A glutamate near the C terminus of the archaeal large ribosomal subunit protein uL23 stood out in the site studied here: it projected from a helix beside a largely hydrophobic patch, within reach of both chains of an antibody Fv. Variants of that Fv were compared round by round with the parent sequence, meaning the best design up to that point. The structures, and every verdict on whether binding rose, fell or held, came from computation rather than measurement.

Target sequence: MVLKHVLPSEKATLMIDAENKLPFVVDLRANRAEIKREVEIVFETPVKSVRTMISSKGKKKAIIEFEDEGKAKEVGTSLGIL

Starting Fv: VH: QVQLQESGPGLVKPSETLSLTCTVSGFGMSFISWHWVRQAPGKGLEWLGVIPILGNTNYNTPFTSRLTISVDTSKNQFSLKLSSVTAADTAVYYCARELPMYIPHWGQGTLVTVSS VL: EIVLTQSPDFQSVTPKEKVTITCRASQSVSKKLHWYQQKPDQSPKLLIKHASTLLSGIPSRFSGSGSGTDFTLTINSLEAEDAATYYCQQTNSLPYTFGQGTKLEIK

A model of the two together, with the target as the first chain:
Amino acid sequence: MVLKHVLPSEKATLMIDAENKLPFVVDLRANRAEIKREVEIVFETPVKSVRTMISSKGKKKAIIEFEDEGKAKEVGTSLGIL
Amino acid sequence: QVQLQESGPGLVKPSETLSLTCTVSGFGMSFISWHWVRQAPGKGLEWLGVIPILGNTNYNTPFTSRLTISVDTSKNQFSLKLSSVTAADTAVYYCARELPMYIPHWGQGTLVTVSS
Amino acid sequence: EIVLTQSPDFQSVTPKEKVTITCRASQSVSKKLHWYQQKPDQSPKLLIKHASTLLSGIPSRFSGSGSGTDFTLTINSLEAEDAATYYCQQTNSLPYTFGQGTKLEIK
Repeated sequence: MVLKHVLPSEKATLMIDAENKLPFVVDLRANRAEIKREVEIVFETPVKSVRTMISSKGKKKAIIEFEDEGKAKEVGTSLGIL
Repeated sequence: QVQLQESGPGLVKPSETLSLTCTVSGFGMSFISWHWVRQAPGKGLEWLGVIPILGNTNYNTPFTSRLTISVDTSKNQFSLKLSSVTAADTAVYYCARELPMYIPHWGQGTLVTVSS
Repeated sequence: EIVLTQSPDFQSVTPKEKVTITCRASQSVSKKLHWYQQKPDQSPKLLIKHASTLLSGIPSRFSGSGSGTDFTLTINSLEAEDAATYYCQQTNSLPYTFGQGTKLEIK
């Protein structure tokens, strides 16, 4: 399983509202295709894009853009970060 | 695919604590909010509360002083404790899994009778 | 708290007829309104999510419509197996709430 946890932050809240995106911490070895597939399985919703990066603390982050309008807000609310 | 199963005593004495466990299979619990709902015999559905993986547990207003919902991710379980029960707490209790902003996955329910 | 009021409470219907059940919310729930079917001694079964989206495996005779405060569940040609109690539920805001239920029986 490549998804580790969601990243709750003020920055995440802004991404959710403005860009329909939600940030996650993921396994360092995970590629974008694996991350996309797992998000689609876990949340039963299509993913438009995945962007990955390494944080200053050495963790791999993934920014998930959802296909359906408003979906990042629904996921964030369901997870308790909104 | 996802399966939820309620377990616990079917009979509880008045003034005692009702304690139930929901065992989840098919998925890990890390990204989903988990709900308890009950239904008194012949009555409608009553939402009790939710435990999200992040953020605070939220309870329906009549239950805030008596209800505790907790999760044990190592066992793939979440639980309900309802203290100081009366006959009015006799109901079928359901656990349920929320996907973003809708609840498609329900356990089969377990009847709890509060009686001397 | 958002109160959901269903209408009617009870309806006895003839097979093949069109059935309409309404749900009115005390304040806007946007499209966060869902419909369940419950048969005796069974768990609620989700039919329609987000006002109008039919779940996989649910017969196409079921449909939903509405947004804001006024919502409708329609069964376009009632089958005998559709005899059940139907509930609306909102997930727009906590606490989540259910309507009081609508019982359908076959004449």

Binder residues carry H: for the heavy chain or L: for the light chain, and target residues have no prefix. Numbering is sequential along each chain.

In the starting model, the glutamate, E74, formed a salt bridge with L:K32. From CDR-H3, H:P100 and H:M101 lay against its helix, while H:F31 of CDR-H1 rested among the target's N-terminal residues, F24 and F43.

## Round 1: H:I32 and H:P100

The double swap H:I32F/H:P100K made the modelled interaction far weaker. H:P100 had fitted against F43, E74 and V75, whereas H:I32 had only grazed V42 and L79. The variant could not be placed reliably on the target. A flexible, charged lysine may have suited the proline's mostly nonpolar seat poorly, but the added phenylalanine could also have been responsible.

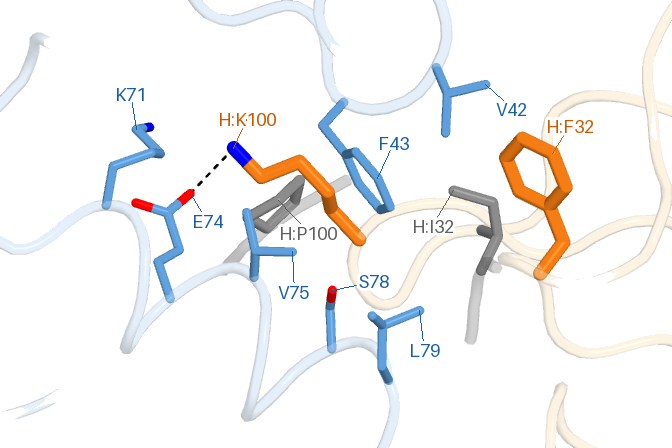
H:I32F/H:P100K near V42, F43, E74, V75 and L79, with old side chains in gray, new ones in orange and target residues in blue. Each close-up shows one of several predicted models, with close polar atoms joined by dashes; the discussion ignores those that don't recur across predictions.

## Round 2: L:K32

With L:K32Y, the modelled interaction grew stronger. This CDR-L1 position traded its salt bridge to E74 for a hydrogen bond and still lay against the glutamate. Neighbouring L:K31 took up the salt bridge, and the H:L99 backbone gained a hydrogen bond to S78. Tyrosine probably helped by offering a broad ring and a hydroxyl while the charge pairing moved next door. The swap entered the parent sequence.

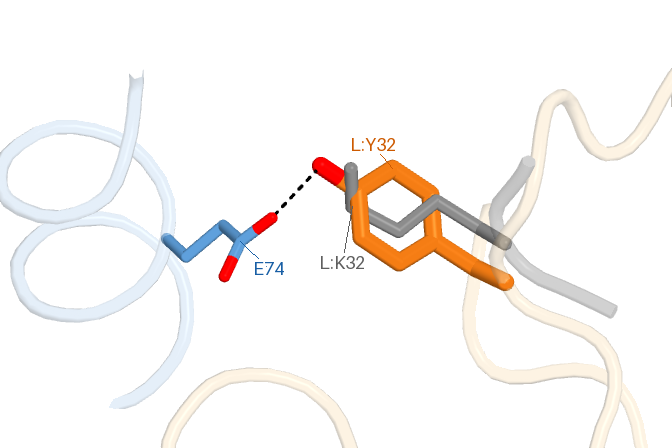
L:K32Y beside target E74.

## Round 3: H:F31 and H:L54

H:F31Y/H:L54G left the modelled interaction about the same and was not kept. The tyrosine stayed against M1, L3 and K4, exchanged H5, F24 and F43 for V42, and hydrogen-bonded to E38 and the L3 backbone. In CDR-H2, glycine gave up the leucine's contacts with V6, P8 and I81. New polar bonds may have offset lost packing, although neither swap was tested alone.

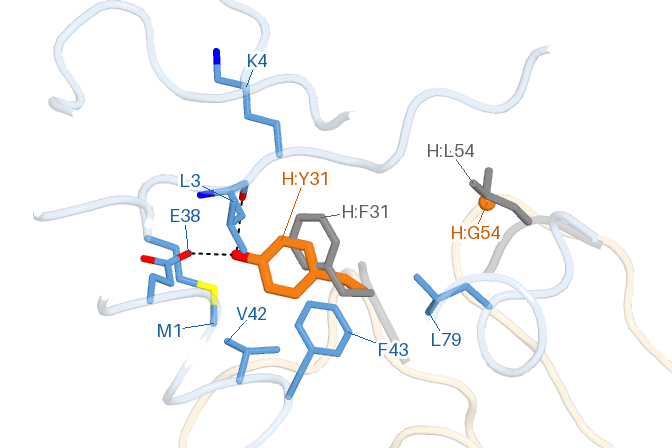
H:F31Y/H:L54G with target M1, L3, K4, E38, V42 and F43.

## Round 4: L:Y32

A far weaker modelled interaction followed L:Y32R. Arginine formed a salt bridge with E74, but the tyrosine's packing disappeared, along with the L:K31 salt bridge and the bond from H:L99 to S78. Complementary charge at this position was apparently no substitute for the arrangement around the ring.

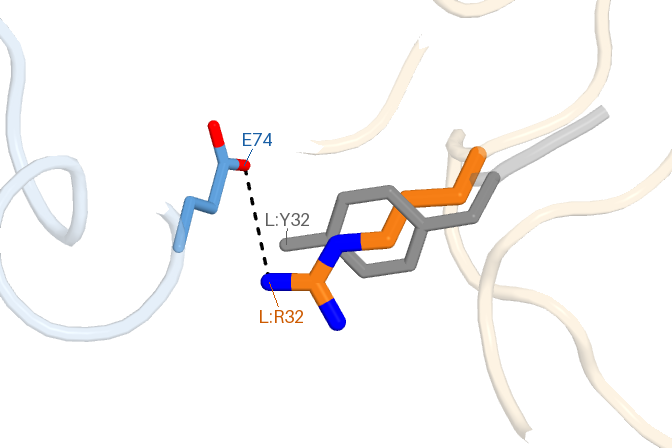
L:Y32R next to target E74.

## Round 5: H:M101

H:M101T weakened the modelled interaction greatly. Methionine had stretched across E74 and T77, with its backbone bonded to S78; threonine reached only E74. The Fv shifted on the target, and H:F31 lost K4, H5 and F24. A short, branched side chain seemed unable to span this part of the helix, with consequences across the interface.

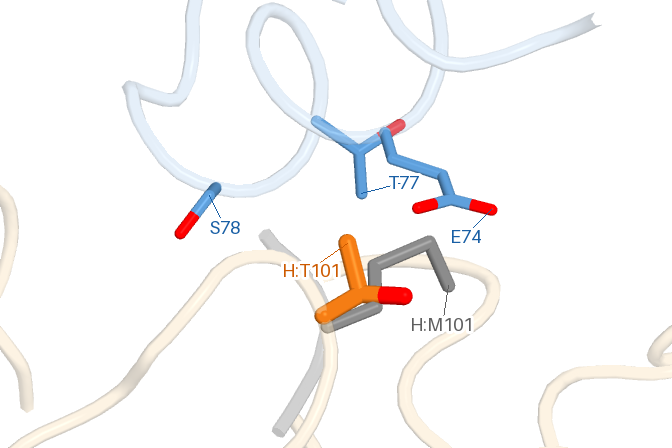
H:M101T with target E74, T77 and S78.

## Round 6: L:Y32

After L:Y32N, the modelled interaction was much weaker. No dependable binding geometry emerged, so the new contacts could not be read. Asparagine can donate a hydrogen bond, but it plausibly lacked the reach and surface that tyrosine had presented to E74.

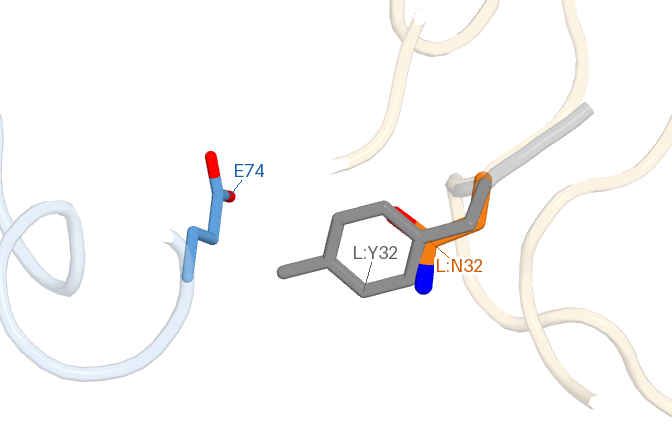
L:Y32N and target E74.

## Round 7: H:L99

The isomeric swap H:L99I gave a weaker modelled interaction. Leucine had touched F43 and E44 and bonded to S78 through its backbone. Isoleucine retained only E44, and the backbone bond from H:M101 to S78 also went, although H:P100 now touched that serine. Branching closer to the main chain may have disturbed how CDR-H3 lay against the helix.

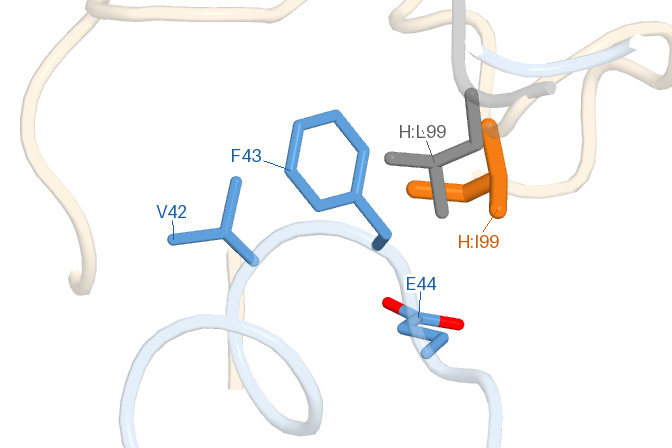
H:L99I near target V42, F43 and E44.

## Round 8: H:G55

H:G55Q made little difference to the modelled interaction. Glutamine settled against G80, which glycine had scarcely reached, while H:L54 lost contact with P8. One small contact at the edge of CDR-H2 appeared to replace another, and the parent sequence stood.

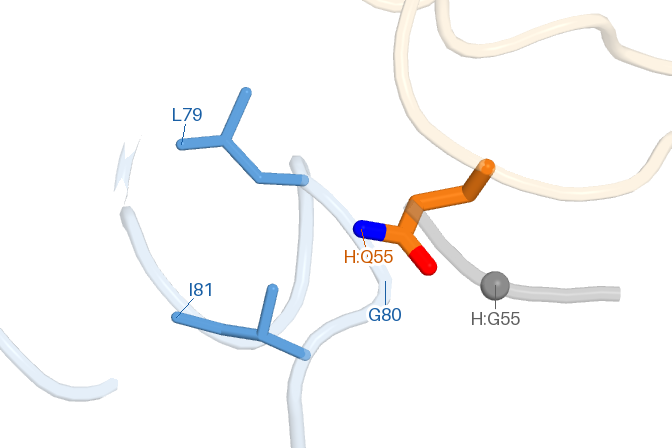
H:G55Q beside target L79, G80 and I81.

## Round 9: L:Y32

The modelled interaction became far weaker with L:Y32I. Unlike tyrosine, isoleucine made no lasting contact with the target. The L:K31 salt bridge to E74, the H:L99 bond to S78 and the H:L54 contact with P8 were lost too. Hydrophobic bulk without length or a polar tip seemed a poor match for the glutamate.

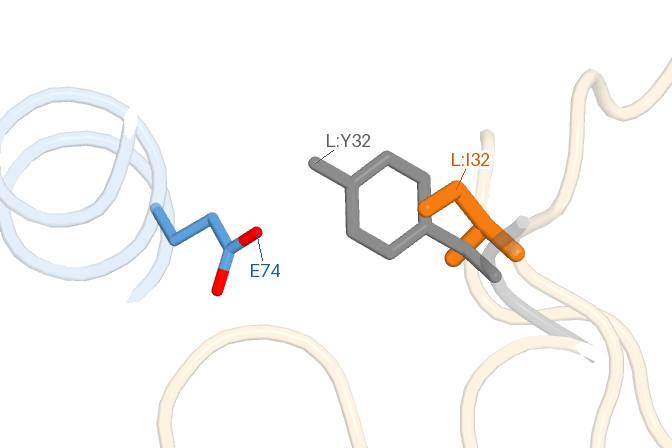
L:Y32I with target E74.

## Round 10: H:G55

With H:G55S, the modelled interaction held roughly steady, and the swap was set aside. Like glutamine, serine made fuller contact with G80 while H:L54 lost P8; here H:F31 also reached V6. The position appeared to tolerate both short and long polar side chains without benefiting from either.

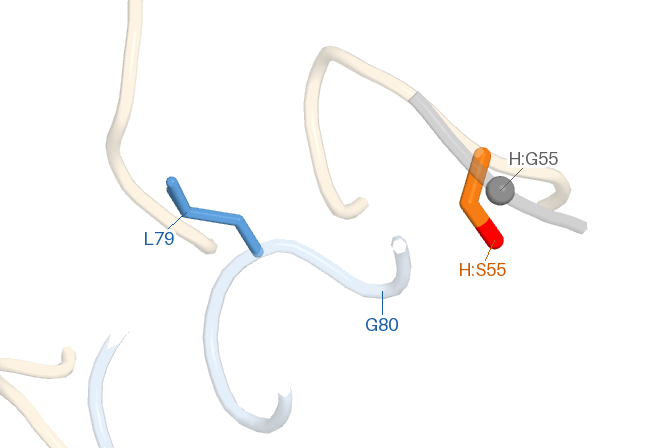
H:G55S near target L79 and G80.

## Round 11: H:F27

H:F27D weakened the modelled interaction. In CDR-H1, the phenyl ring had covered I41 and V42, but aspartate only brushed I41. The likely cost was the replacement of hydrophobic packing by a small, charged group that those aliphatic side chains could not complement.

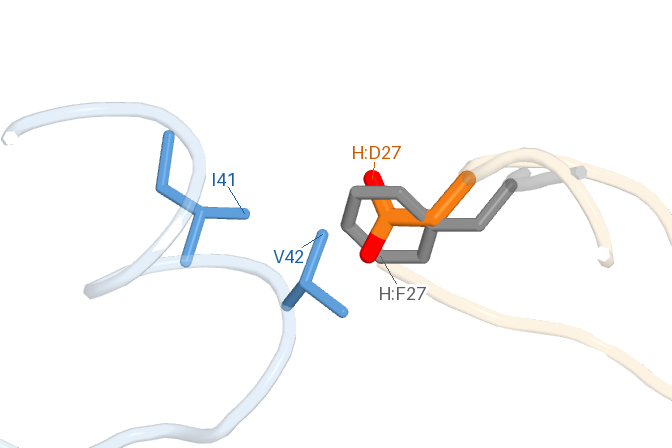
H:F27D beside target I41 and V42.

## Round 12: H:S30

The modelled interaction was essentially unchanged by H:S30L, which was not retained. Serine had made glancing contact with K4, and leucine leaned on M1 instead. Chain ends are often mobile, which may be why packing there added so little.

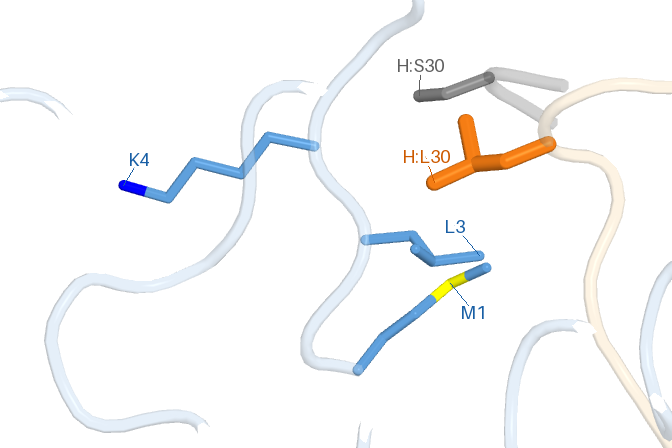
H:S30L with target M1, L3 and K4.

## Round 13: H:L99 and L:Y32

Together, H:L99R/L:Y32D produced a far weaker modelled interaction. Arginine formed a salt bridge with E44 but lost the leucine's links to F43 and S78. Aspartate put a negative charge close to E74, where tyrosine had supplied a hydrogen bond. The Fv moved, gaining CDR-H2 contacts while CDR-H1 lost its hold on I41, K4 and H5. Charge repulsion was a plausible contributor, but both positions had already been sensitive to single swaps.

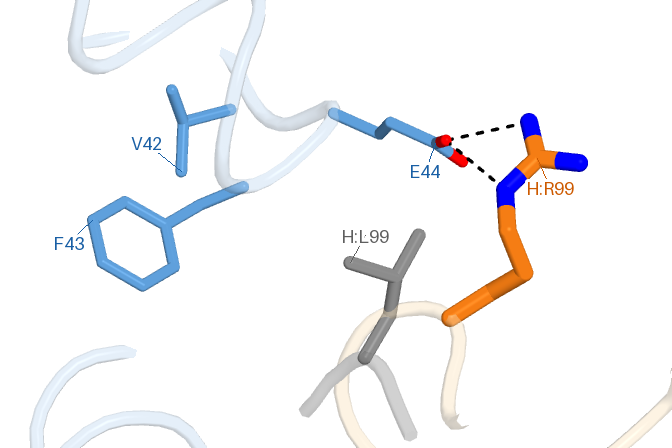
H:L99R near target V42, F43 and E44.

## Round 14: H:I32

H:I32S strengthened the modelled interaction. In the parent sequence, isoleucine had rested on V42 and F43, whereas serine only skimmed L79. Adjacent H:F31 gained V6 and V42, so the smaller residue may have let the ring settle more fully. The contacts explained this only partly, because H:L54 lost P8, H:L99 lost F43 and H:H105 lost a hydrogen bond to E44. The swap was carried forward with L:K32Y.

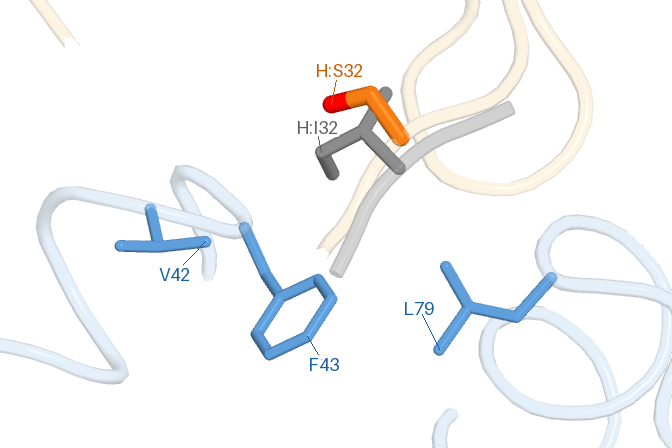
H:I32S with target V42, F43 and L79.

## Round 15: H:E98 and H:P100

H:E98S/H:P100Y left the modelled interaction much weaker. H:E98 had touched and hydrogen-bonded to S78, and H:P100 had nestled against F43, E74 and V75; the variant had no trustworthy placement. As in round 1, a compact, rigid proline had given way to a larger residue. That suggested a tight fit or a need for its backbone shape, though a second swap clouded both comparisons.

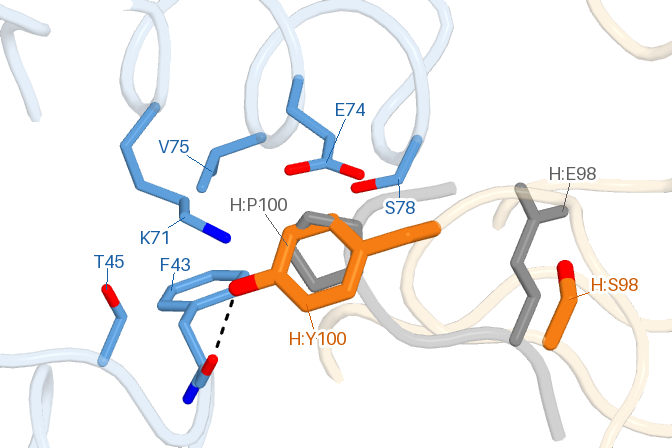
H:E98S/H:P100Y among target F43, K71, E74, V75 and S78.

## Round 16: H:G28

H:G28S had no clear effect on the modelled interaction, so the parent sequence kept its glycine. Serine reached M1 from a position that had made no persistent contact. As in round 12, touching the target's first residue seemed to be worth little.

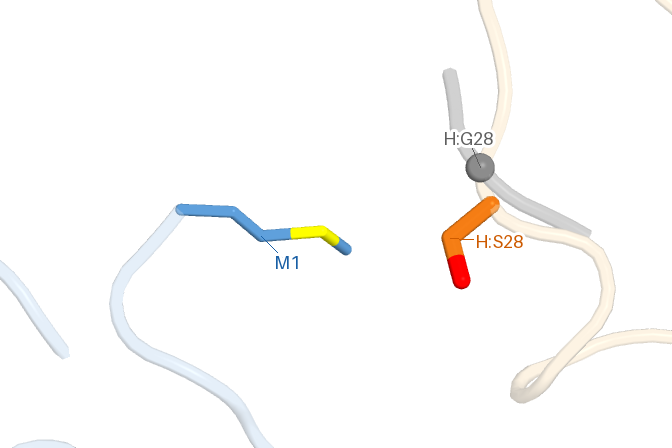
H:G28S beside target M1.

## Round 17: H:S30

Under H:S30R, the modelled interaction stayed about level, and the swap was dropped. Serine had no stable partner in this parent sequence, while arginine hydrogen-bonded to the K4 backbone. H:L54 also gained L79, and H:R97 formed a salt bridge with E44. The contacts did not explain why these additions brought no benefit.

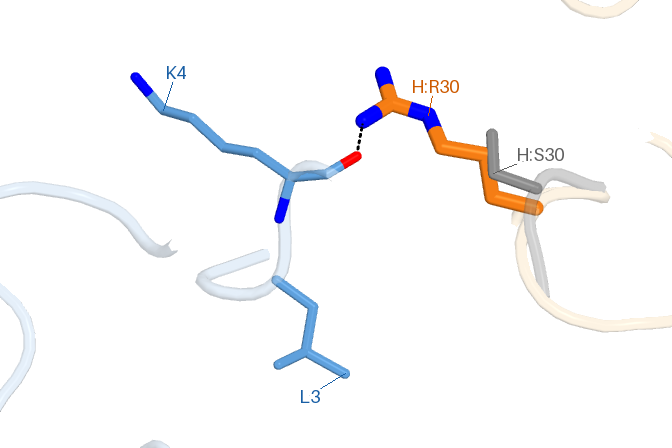
H:S30R near target L3 and K4.

## Round 18: H:G28 and H:P52

The pair H:G28S/H:P52G made the modelled interaction stronger, and both swaps were kept. H:S28 only brushed M1, and H:G52 grazed L79 where proline had lain on G80. The main gains were elsewhere: H:I53 reached V6 and formed a backbone-to-backbone hydrogen bond with L79, and H:F27 gained V42. Meanwhile H:L54 lost V6, and H:E98 and H:L99 lost their hydrogen bonds to S78. Since H:G28S alone had been neutral, glycine probably contributed by freeing CDR-H2 to approach L79, though it may have needed the serine as well.

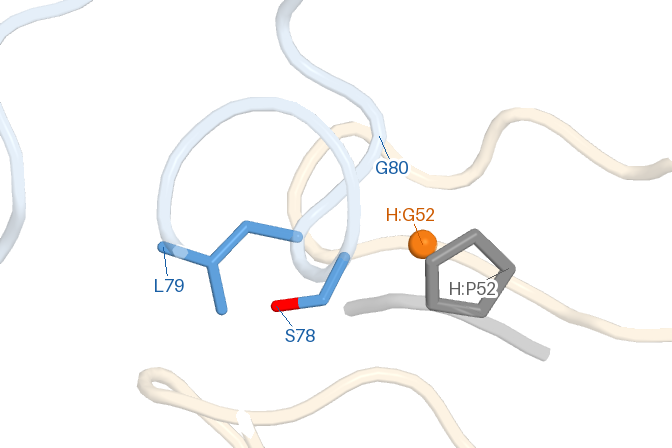
H:P52G with target S78, L79 and G80.

## The best design and what the site favored

The round 18 variant ranked highest in the series. It carried H:G28S/H:I32S/H:P52G/L:K32Y, its interface was predicted with confidence, and its modelled interaction was far stronger than that of the starting Fv.

Final Fv: VH: QVQLQESGPGLVKPSETLSLTCTVSGFSMSFSSWHWVRQAPGKGLEWLGVIGILGNTNYNTPFTSRLTISVDTSKNQFSLKLSSVTAADTAVYYCARELPMYIPHWGQGTLVTVSS VL: EIVLTQSPDFQSVTPKEKVTITCRASQSVSKYLHWYQQKPDQSPKLLIKHASTLLSGIPSRFSGSGSGTDFTLTINSLEAEDAATYYCQQTNSLPYTFGQGTKLEIK

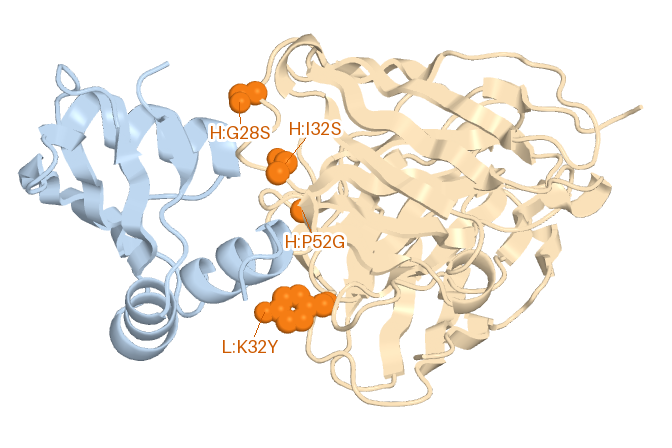
The whole final complex, with the target in pale blue, the binder in pale orange and side chains that differ from the start as orange spheres.

At E74, the predictions favored a division of labor, with L:Y32 packing and hydrogen-bonding while L:K31 supplied the positive charge. On the adjoining surface they favored a precisely shaped, nonpolar CDR-H3: H:L99 beside E44, compact H:P100 against F43 and V75, and long H:M101 across E74 and T77. Aromatic rings suited CDR-H1, where H:F27 covered V42 and H:F31 lay between the N-terminal segment, F24 and F43. Aliphatic H:I53 and H:L54 covered V6, P8, L79 and I81, and hydrogen bonds from H:S33, H:I53, H:N56 and H:R97 engaged the target's backbone. Beside these contact residues, small ones were preferred, namely H:S32 and probably H:G52.

The predictions went against replacing L:Y32 with a charged, short or purely aliphatic residue, introducing beta branching at H:L99 or H:M101, and placing an acid at H:F27. Larger residues at H:P100 were also suspect, although they were only tried in pairs. Extra peripheral contacts from H:G28, H:S30 or H:G55 did little on their own. Overall, the models favored a binder that covered the hydrophobic patch closely, left its contact residues room to settle, and met E74 with a tyrosine and a neighbouring lysine.